The target is a tail assembly chaperone from Staphylococcaceae, and the sequence used here may be just one domain of it. The binder, an antibody Fv, is modelled against a mostly helical site that also takes in a short strand at the target's N-terminus.

Target sequence: MQINYKGKQLELSFGFRFINTIDRINGTRMEQDGQNLNFGSGLESFVPMLQTGSPVLVGRAILAATQHHKKAPTMDDLDEILNDIADNVGLQEFADEIIEELGKQPMTRKIVSRAVEDELETKKAKKEKK

Starting Fv: VH: QVQLVQSGAEVKKPGASVKVSCKASGYDPLKGQVHWVRQAPGQGLEWMGRIYLYLGTIKYAPRLQDRVTMTRDTSTSTVYMELSSLRSEDTAVYYCARYIERIEVYWGQGTTVTVSS VL: DVVMTQSPLSLPVTLGQPASISCKSSQSLLDYHGNNYLNWFQQRPGQSPRRLIYWASNRDSGVPDRFSGSGSGTDFTLKISRVEAEDVGVYYCMQDVQFPPTFGQGTRLEIK

Predicted structure:
């Protein structure tokens, strides 16, 4: 899975580095006895949020998925990258492809399957509501 | 205008491979996705797989995944479908179809592949 | 795989009369975005397939308004309000929500 960045194709990685970064950035935090605690559930909330195709969540995914490159994109590069993806793919379609890729991997497959099933149940309940 | 031109008809023996090309003109070479669909004589349509041109992601139909390979050459605006270990039941017309933004769909003219001993 | 069942498989119709084709799926075609990813294709004799309807009810560009799609979940219908001679061909439904995409068996429309 690749994106264009500064005129070249840049490979995305959805391995442990991606998971760890998303879990840290998107994690649930609370203060207890003057300490900040991270419960490490950020990836579990990230997938449902990514289903909306939000540019913010897509941008976070790109930054997390490209950290392994020497000249990795930064926050300042996201306008160009996201506009290029929107023009060539669509942000919702791109988010759906990320979710699909995560659904193939053993480390994230179960989280993806649950998020997809929960959203389907919500849509069915709204349609059947009387 | 978007136009898809496929390679010509092929006759193959069982156990051989076939590689069908689909060349596009009149559009951005990275935009959209290309699907492959086949139709055996007198039969319905069977989805074989697709490639996202920008992302490079590929999906193959599970029944065919061990024998089908899809590739792209963006410099020539061409995609390829290769089917190996051919059998008589692979005799079909093979179509490429290009989807742009999930809304616009353009079809190649079809490529007849005949597998006979 | 999701099984798509069309009926009838053969549909002789008198010119100017309505036609209706049923498509039933073995599983719901509602995706997590709330769309029914059911497409209808037409294949005229000797031609490549052409998409008529996408997402159950949206007509593709250049498709006459006599074609309409309806349905949700597992039951879908393609209607032609007044059949014309150019409508002769085979009609396929296709689902694209559950991997892999699958087609119905086809409905052959013929003029009586």
């Amino acid at each position: 899975m690749q994106i264009n960045y500064k005129g070249k194709q840049l490979e995305l990685s959805f391995g442990f580095r991606f998971i760890n970064t998303i879990d840290r950035i998107n994690g649930t935090r609370m203060e207890q006895d003057g300490q900040n605690l991270n419960f490490g559930s950020g990836l579990e909330s990230f997938v449902p949020m990514l289903q909306t195709g939000s540019p913010v969540l897509v941008g976070r995914a790109i930054l997390a998925a490209t950290q392994h490159h020497k000249k990795a994109p930064t926050m300042d590069d996201l306008d160009e990258i996201l506009n290029d993806i929107a023009d060539n793919v669509g942000l919702q379609e791109f988010a759906d492809e990320i979710i699909e890729e995560l659904g193939k991997q053993p480390m994230t497959r179960k989280i993806v399957s649950r998020a997809v099933e929960d959203e389907l149940e919500t849509k069915k309940a709204k349609k059947e509501k009387k | 205008q978007v136009q898809l031109v496929q390679s010509g008809a092929e006759v193959k023996k069982p156990g051989a491979s076939v590689k069908v090309s689909c060349k596009a003109s009149g559009y951005d070479p990275l935009k959209g996705q290309v699907h492959w669909v086949r139709q055996a004589p007198g039969q319905g349509l069977e989805w074989m797989g697709r490639i996202y041109l920008y992302l490079g992601t590929i999906k193959y139909a599970p029944r065919l995944q061990d024998r089908v390979t899809m590739t792209r050459d963006t410099s020539t605006s061409t995609v390829y479908m290769e089917l190996s270990s051919l059998r008589s039941e692979d005799t079909a017309v093979y179509y490429c179809a290009r989807y742009i933004e999930r809304i616009e769909v353009y079809w190649g003219q079809g490529t007849t592949v005949t597998v006979s001993s | 795989d999701v099984v798509m069942t069309q009926s009838p498989l053969s549909l002789p119709v008198t010119l100017g009369q309505p036609a209706s084709i049923s498509c039933k799926s073995s599983q719901s075609l509602l995706d997590y975005h709330g769309n029914n990813y059911l497409n209808w294709f037409q294949q005229r004799p000797g031609q490549s397939p052409r998409r008529l309807i996408y997402w159950a009810s949206n007509r593709d560009s250049g498709v006459p308004d006599r074609f309409s799609g309806s349905g949700s979940g597992t039951d879908f219908t393609l209607k032609i309000s007044r059949v014309e001679a150019e409508d002769v061909g085979v009609y396929y439904c296709m689902q694209d929500v559950q991997f892999p995409p699958t087609f119905g068996q086809g409905t052959r429309l013929e003029i009586k």

Antibody residues carry the prefix VH or VL and are numbered sequentially along each chain, while residues without a prefix belong to the target. Every structure, gain, loss and neutral effect described here is a computational estimate, not a measurement.

In the starting model, CDR-H2 lies against M1 to N4 and a helical stretch from D84 to E100, where hydrophobic I85, V89 and F94 sit among acidic residues. CDR-H3 reaches E93 and D96. CDR-L1 meets Q51, Q92, D96 and the helical segment from V116 to K127. Each mutant is compared with the parent sequence, meaning the best design up to that point.

Should VH Y54F be adopted, the target is predicted to be held more weakly. This CDR-H2 tyrosine nestles among I3, N4, D84, I85, N88 and V89, hydrogen bonding to D84 and the backbone of N4. Phenylalanine lacks only the hydroxyl, yet the mutant cannot be placed reliably on the target, which suggests that those bonds help seat the ring.

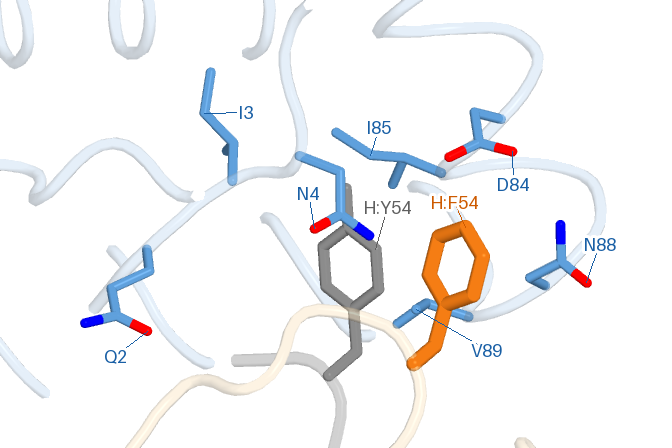
VH Y54F among I3, N4, D84, I85, N88 and V89, with the old side chain in gray, the new one in orange and target residues in blue. Each close-up shows one of several predicted models, with close polar atoms joined by dashes; some don't hold up in repeat predictions, and the text doesn't count them.

In terms of predicted binding, VL D31N is a step backward from the parent sequence. The aspartate, in CDR-L1, only grazes L120 and K123, and the mutant has no dependable bound model. Asparagine is similar in size but neutral, so the charge may matter, either for the shape of the loop or for attraction to nearby target lysines.

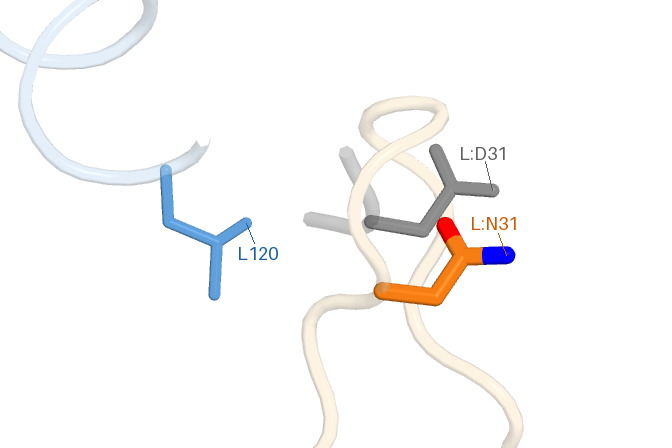
VL D31N beside L120.

Introducing VL Y37R increases the computed affinity for the target, and the mutation is carried forward. Neither side chain makes lasting contact with the target. Elsewhere, VH R102 gives up its packing against E93 and its salt bridge to D96, and VL H33 loses a hydrogen bond to Q92. These changes do not explain the gain, though added positive charge could suit so acidic a site.

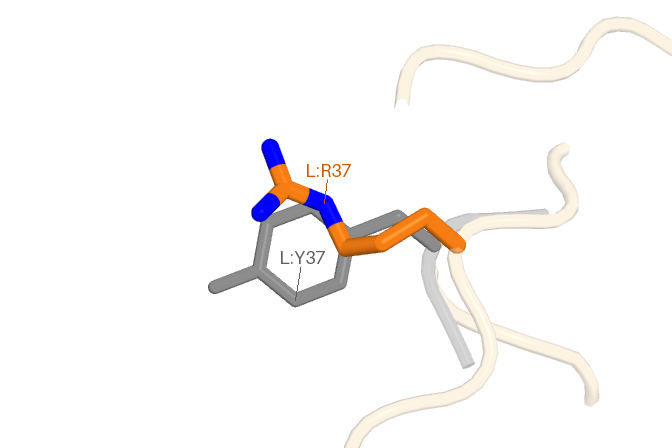
VL Y37R, with no target residue near enough to be drawn.

With VL H33K in place, the target is expected to be held far more weakly. The CDR-L1 histidine rests against Q92 and hydrogen bonds to D96. Lysine could in principle pair with that aspartate, but no convincing complex emerges. A compact ring with well-directed hydrogen bonds probably fits here better than a long, flexible cation.

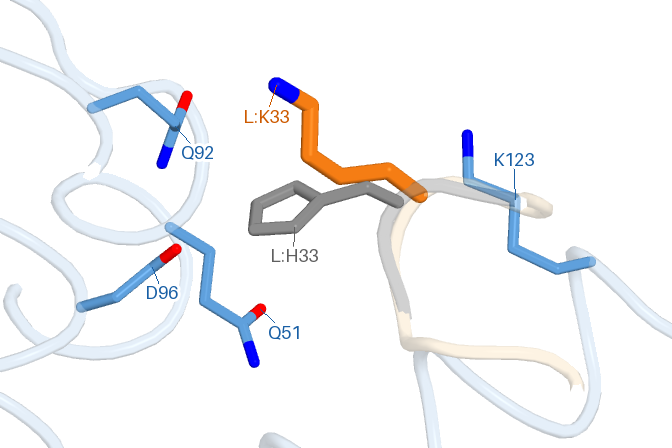
VL H33K laid onto the earlier design's pose, with Q51, Q92, D96 and K123.

For modelled binding, VH L55F is a large step backward. This CDR-H2 leucine fits against M1, V89, F94 and E97 while its backbone hydrogen bonds to that of Q2. Phenylalanine is also hydrophobic, but it leaves the antibody's placement uncertain. The likely lesson is that this patch selects for shape and cannot accommodate a broad, rigid ring.

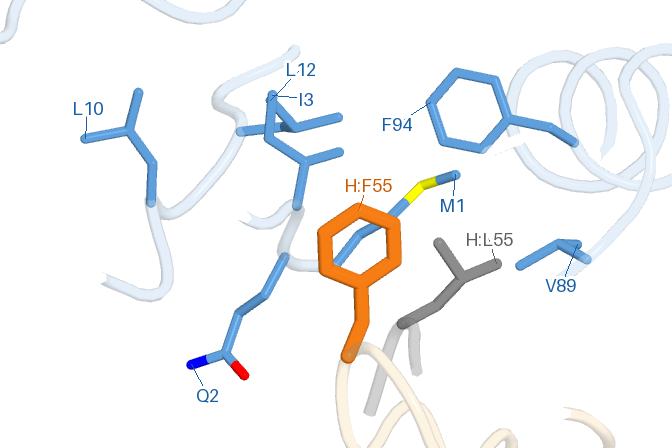
VH L55F superimposed on the earlier design's pose, near M1, Q2, I3, V89 and F94.

Putting VL D31S into the antibody sharply decreases its predicted affinity. As with asparagine, there is no trustworthy complex to inspect. The aspartate's light contact with L120 and K123 hardly accounts for such a loss, but both neutral replacements fare poorly, which again points to a role for the carboxylate.

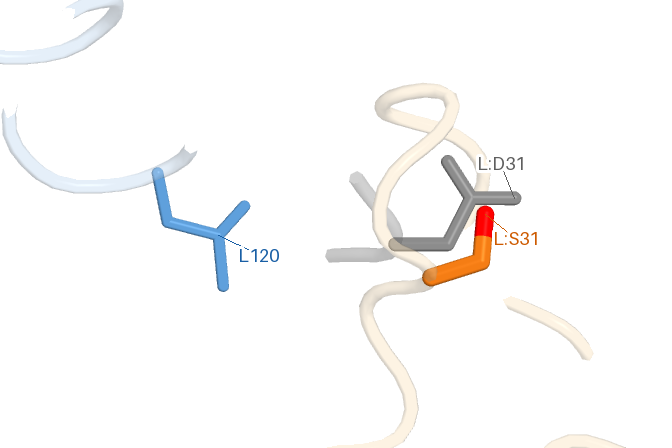
VL D31S beside L120.

Should VH D28S be adopted, the target is predicted to be held more tightly, so this mutation joins VL Y37R in the parent sequence. The CDR-H1 residue just brushes N88 both before and after, and no new contact explains the result. One possibility is that removing a negative charge eases repulsion from the acidic surface.

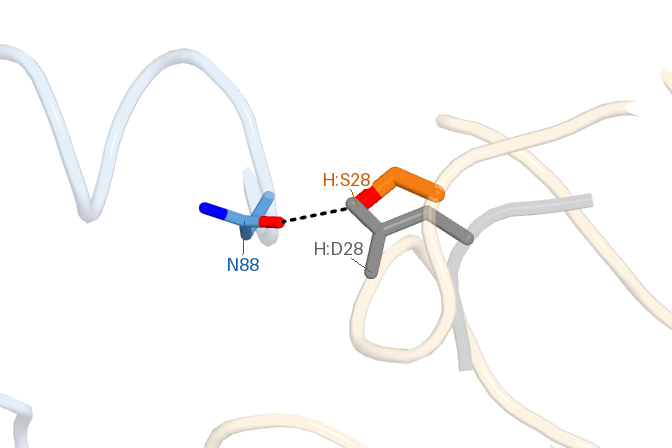
VH D28S near N88.

In computed binding, VH Y54K falls far behind the parent sequence. The lysine forms a salt bridge with D84, touches N88 and hydrogen bonds to N4 through its own backbone, but the tyrosine's packing against I3, N4, D84, I85 and V89 is gone. Next door, VH L55 loses its backbone bond to Q2 and its contact with M1 and E97. New hydrogen bonds run from VH Y52 to E97, and from the backbones of VH L55 and VH G56 to Q9 and Q2, respectively. Apparently these polar contacts cannot replace a well-seated ring.

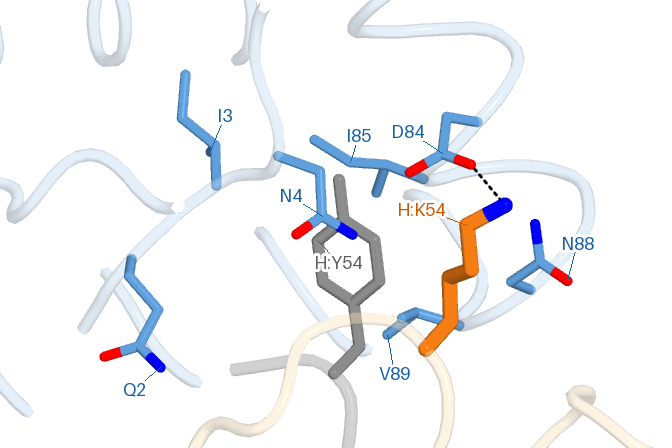
VH Y54K with Q2, I3, N4, D84, I85, N88 and V89.

Introducing VH G32L lowers the expected affinity. The CDR-H1 glycine makes a main-chain hydrogen bond with the backbone of N88, whereas leucine keeps no consistent contact with the target. VH Y54 also stops packing against D84 and I85. Having no side chain may be what lets this position approach closely without disturbing the tyrosine.

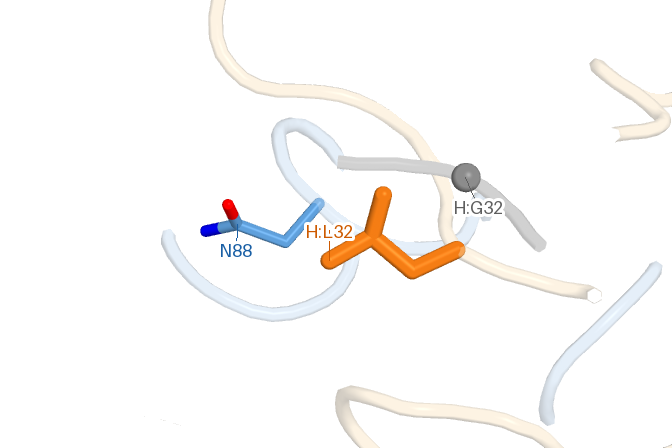
VH G32L next to N88.

If VH T57V is adopted, the target is predicted to be held about as tightly as before, and the parent sequence keeps its threonine. These similarly shaped side chains both lie against M1, although in the mutant VH L55 no longer does. The hydroxyl at this CDR-H2 position seems to add little in this background.

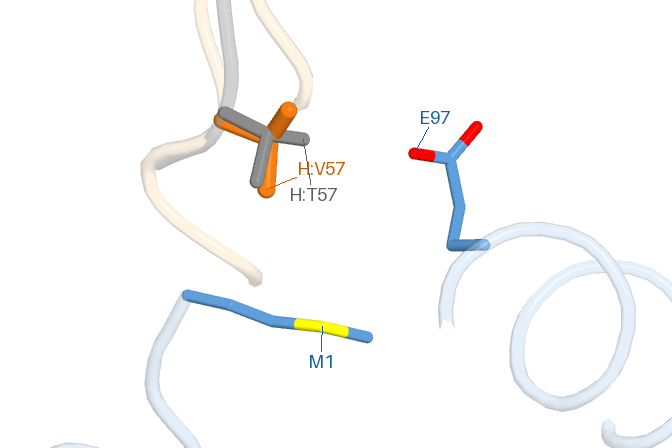
VH T57V with M1 and E97.

In terms of predicted binding, VH L55P is a major setback, and the mutant has no well-defined position on the target. Proline lacks a backbone NH and restricts the main chain, which could disrupt the pairing with Q2. It also lacks leucine's reach toward M1, V89, F94 and E97. Taken with the phenylalanine result, this suggests that the position demands a precise geometry.

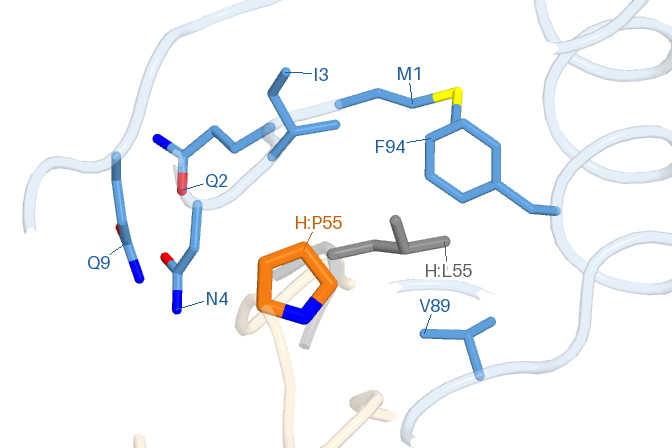
VH L55P near M1 to N4, Q9, V89 and F94.

Bringing VL Y32H into the antibody decreases its modelled affinity. This CDR-L1 tyrosine spans Q51, V116, E119 and L120 and hydrogen bonds to D96. Histidine retains only the contact with Q51, adding a bond from its backbone to K123. Its neighbours loosen too: VL L30 comes away from K123 and K124, and VL H33 loses its bond to D96. The larger ring appears to brace the loop across this part of the site.

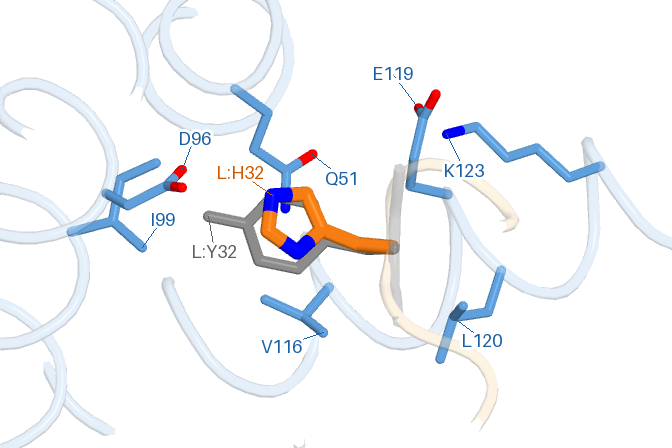
VL Y32H among Q51, D96, V116, E119, L120 and K123.

Should VH G56L be adopted, a tighter hold on the target is expected, and the leucine enters the parent sequence. Glycine at this CDR-H2 position has no persistent contact, while leucine lies against Q2. VH K31 also gains a hydrogen bond to the backbone of D87. The benefit plausibly comes from covering more of the N-terminal strand, since even a polar residue such as glutamine offers methylene groups for packing.

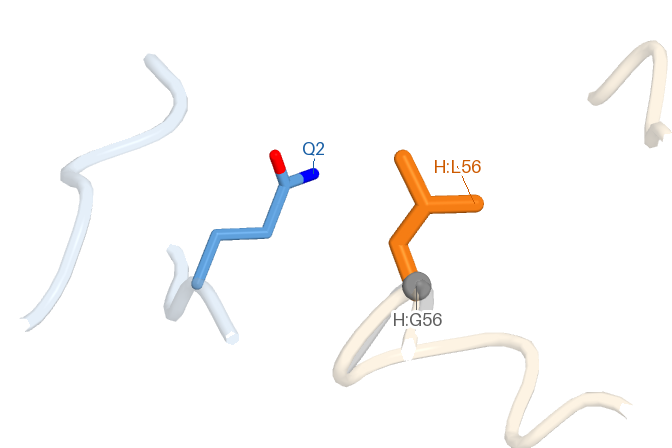
VH G56L beside Q2.

For computed binding, VH L56T is a step down from the new parent sequence. Threonine trades the packing against Q2 for a hydrogen bond to it, and VH T57 loses a hydrogen bond to E97. Contacts are gained between VH K31 and N88, VH Y52 and E93, and VH R102 and D96, without making up the difference. Since leucine outperforms both glycine and threonine, nonpolar bulk seems to be what counts here.

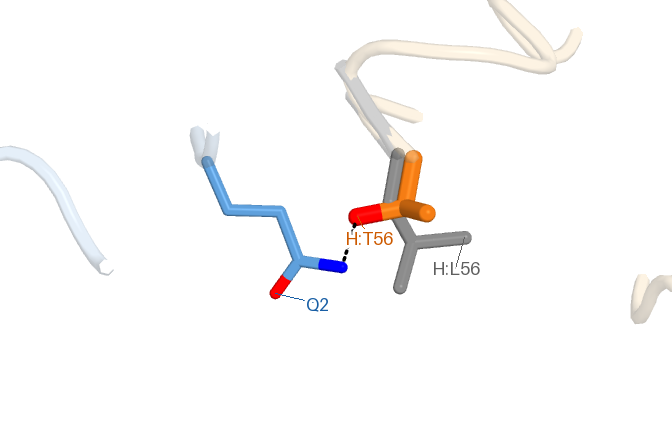
VH L56T beside Q2.

Introducing VH Y54V greatly reduces the predicted affinity and leaves no credible bound arrangement. Valine is probably too short to fill the tyrosine's place between the strand at I3 and N4 and the helix from D84 to V89, and its side chain cannot hydrogen bond. Together, the phenylalanine, lysine and valine mutants imply that both ring and hydroxyl contribute.

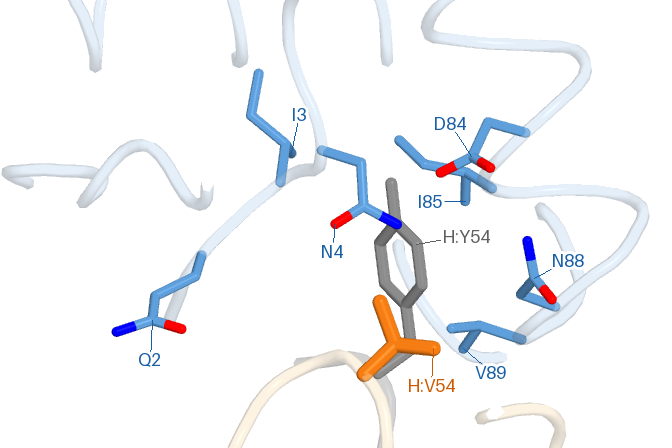
VH Y54V with Q2, I3, N4, D84, I85, N88 and V89.

With VH Y52F, the target is expected to be held about equally tightly, and the mutation is not carried forward. Either ring at this CDR-H2 position sits against V89 and E97. Compare VH Y54F, the same chemical change: there the hydroxyl bonds to the target, whereas here it has no such partner in the parent sequence and appears dispensable.

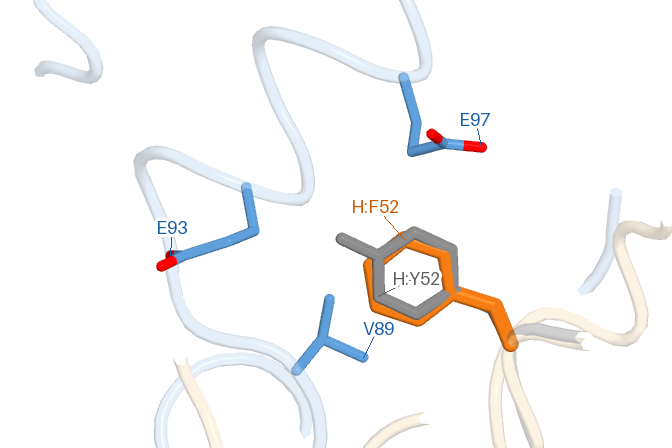
VH Y52F near V89, E93 and E97.

In terms of predicted binding, VH R102D is neither a clear gain nor a clear loss, so the arginine stays. Its salt bridge from CDR-H3 to E93 gives way to a negative charge close to that glutamate. This would normally be unfavorable, and the contacts do not explain the tolerance. Water may screen the pair, a reminder that a salt bridge in a model need not contribute much.

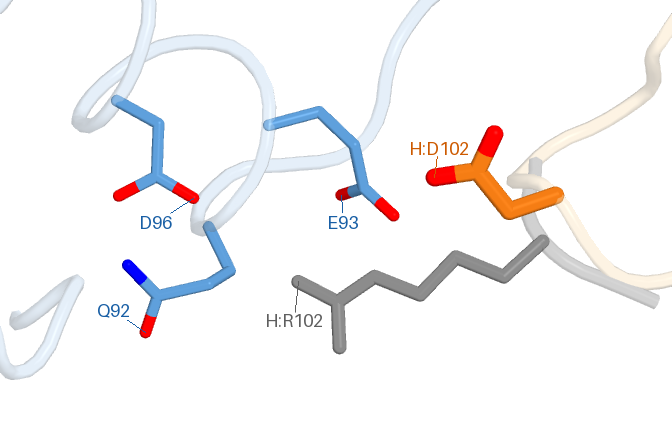
VH R102D facing Q92, E93 and D96.

The best design of the series combines VL Y37R, VH D28S and VH G56L. It is predicted to bind far better than the starting Fv, and its interface is modelled with confidence.

Final Fv: VH: QVQLVQSGAEVKKPGASVKVSCKASGYSPLKGQVHWVRQAPGQGLEWMGRIYLYLLTIKYAPRLQDRVTMTRDTSTSTVYMELSSLRSEDTAVYYCARYIERIEVYWGQGTTVTVSS VL: DVVMTQSPLSLPVTLGQPASISCKSSQSLLDYHGNNRLNWFQQRPGQSPRRLIYWASNRDSGVPDRFSGSGSGTDFTLKISRVEAEDVGVYYCMQDVQFPPTFGQGTRLEIK

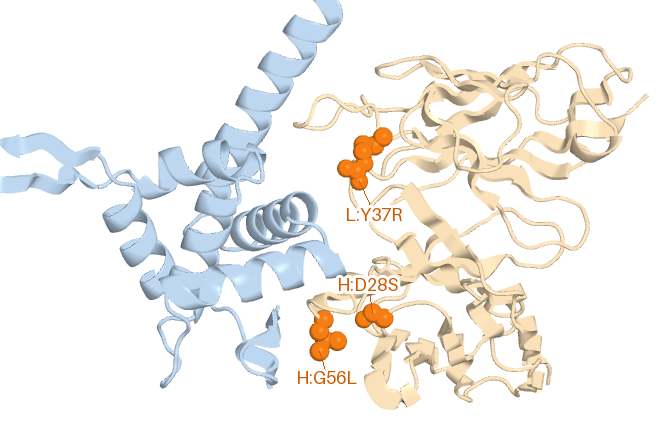
The whole final complex, with the target in pale blue, the antibody in pale orange and side chains that differ from the start as orange spheres.

Against this target, the predictions favor an interface carried by CDR-H2 and CDR-L1. Where the N-terminal strand meets the helical surface, they favor tyrosine at VH 54 for both packing and hydrogen bonding, leucine at VH 55 with its backbone paired to Q2, and a nonpolar side chain such as leucine at VH 56. Glycine at VH 32, in CDR-H1, appears to support this arrangement against N88. In CDR-L1, they favor aspartate at VL 31, followed by tyrosine at VL 32 and histidine at VL 33, which both hydrogen bond to D96.

Away from the main contacts, serine at VH 28 and arginine at VL 37 are preferred. Both make the antibody more positive, but that is no general rule, since neutralizing VL D31 costs predicted affinity and reversing the charge at VH 102 changes little. Phenylalanine at VH 52 and valine at VH 57 are likewise tolerated. The changes to avoid are smaller or hydroxyl-free replacements for VH Y54, a smaller ring at VL 32, phenylalanine or proline at VH 55, bulk at VH 32, and lysine in place of a well-fitted ring, even when an acidic partner lies within reach.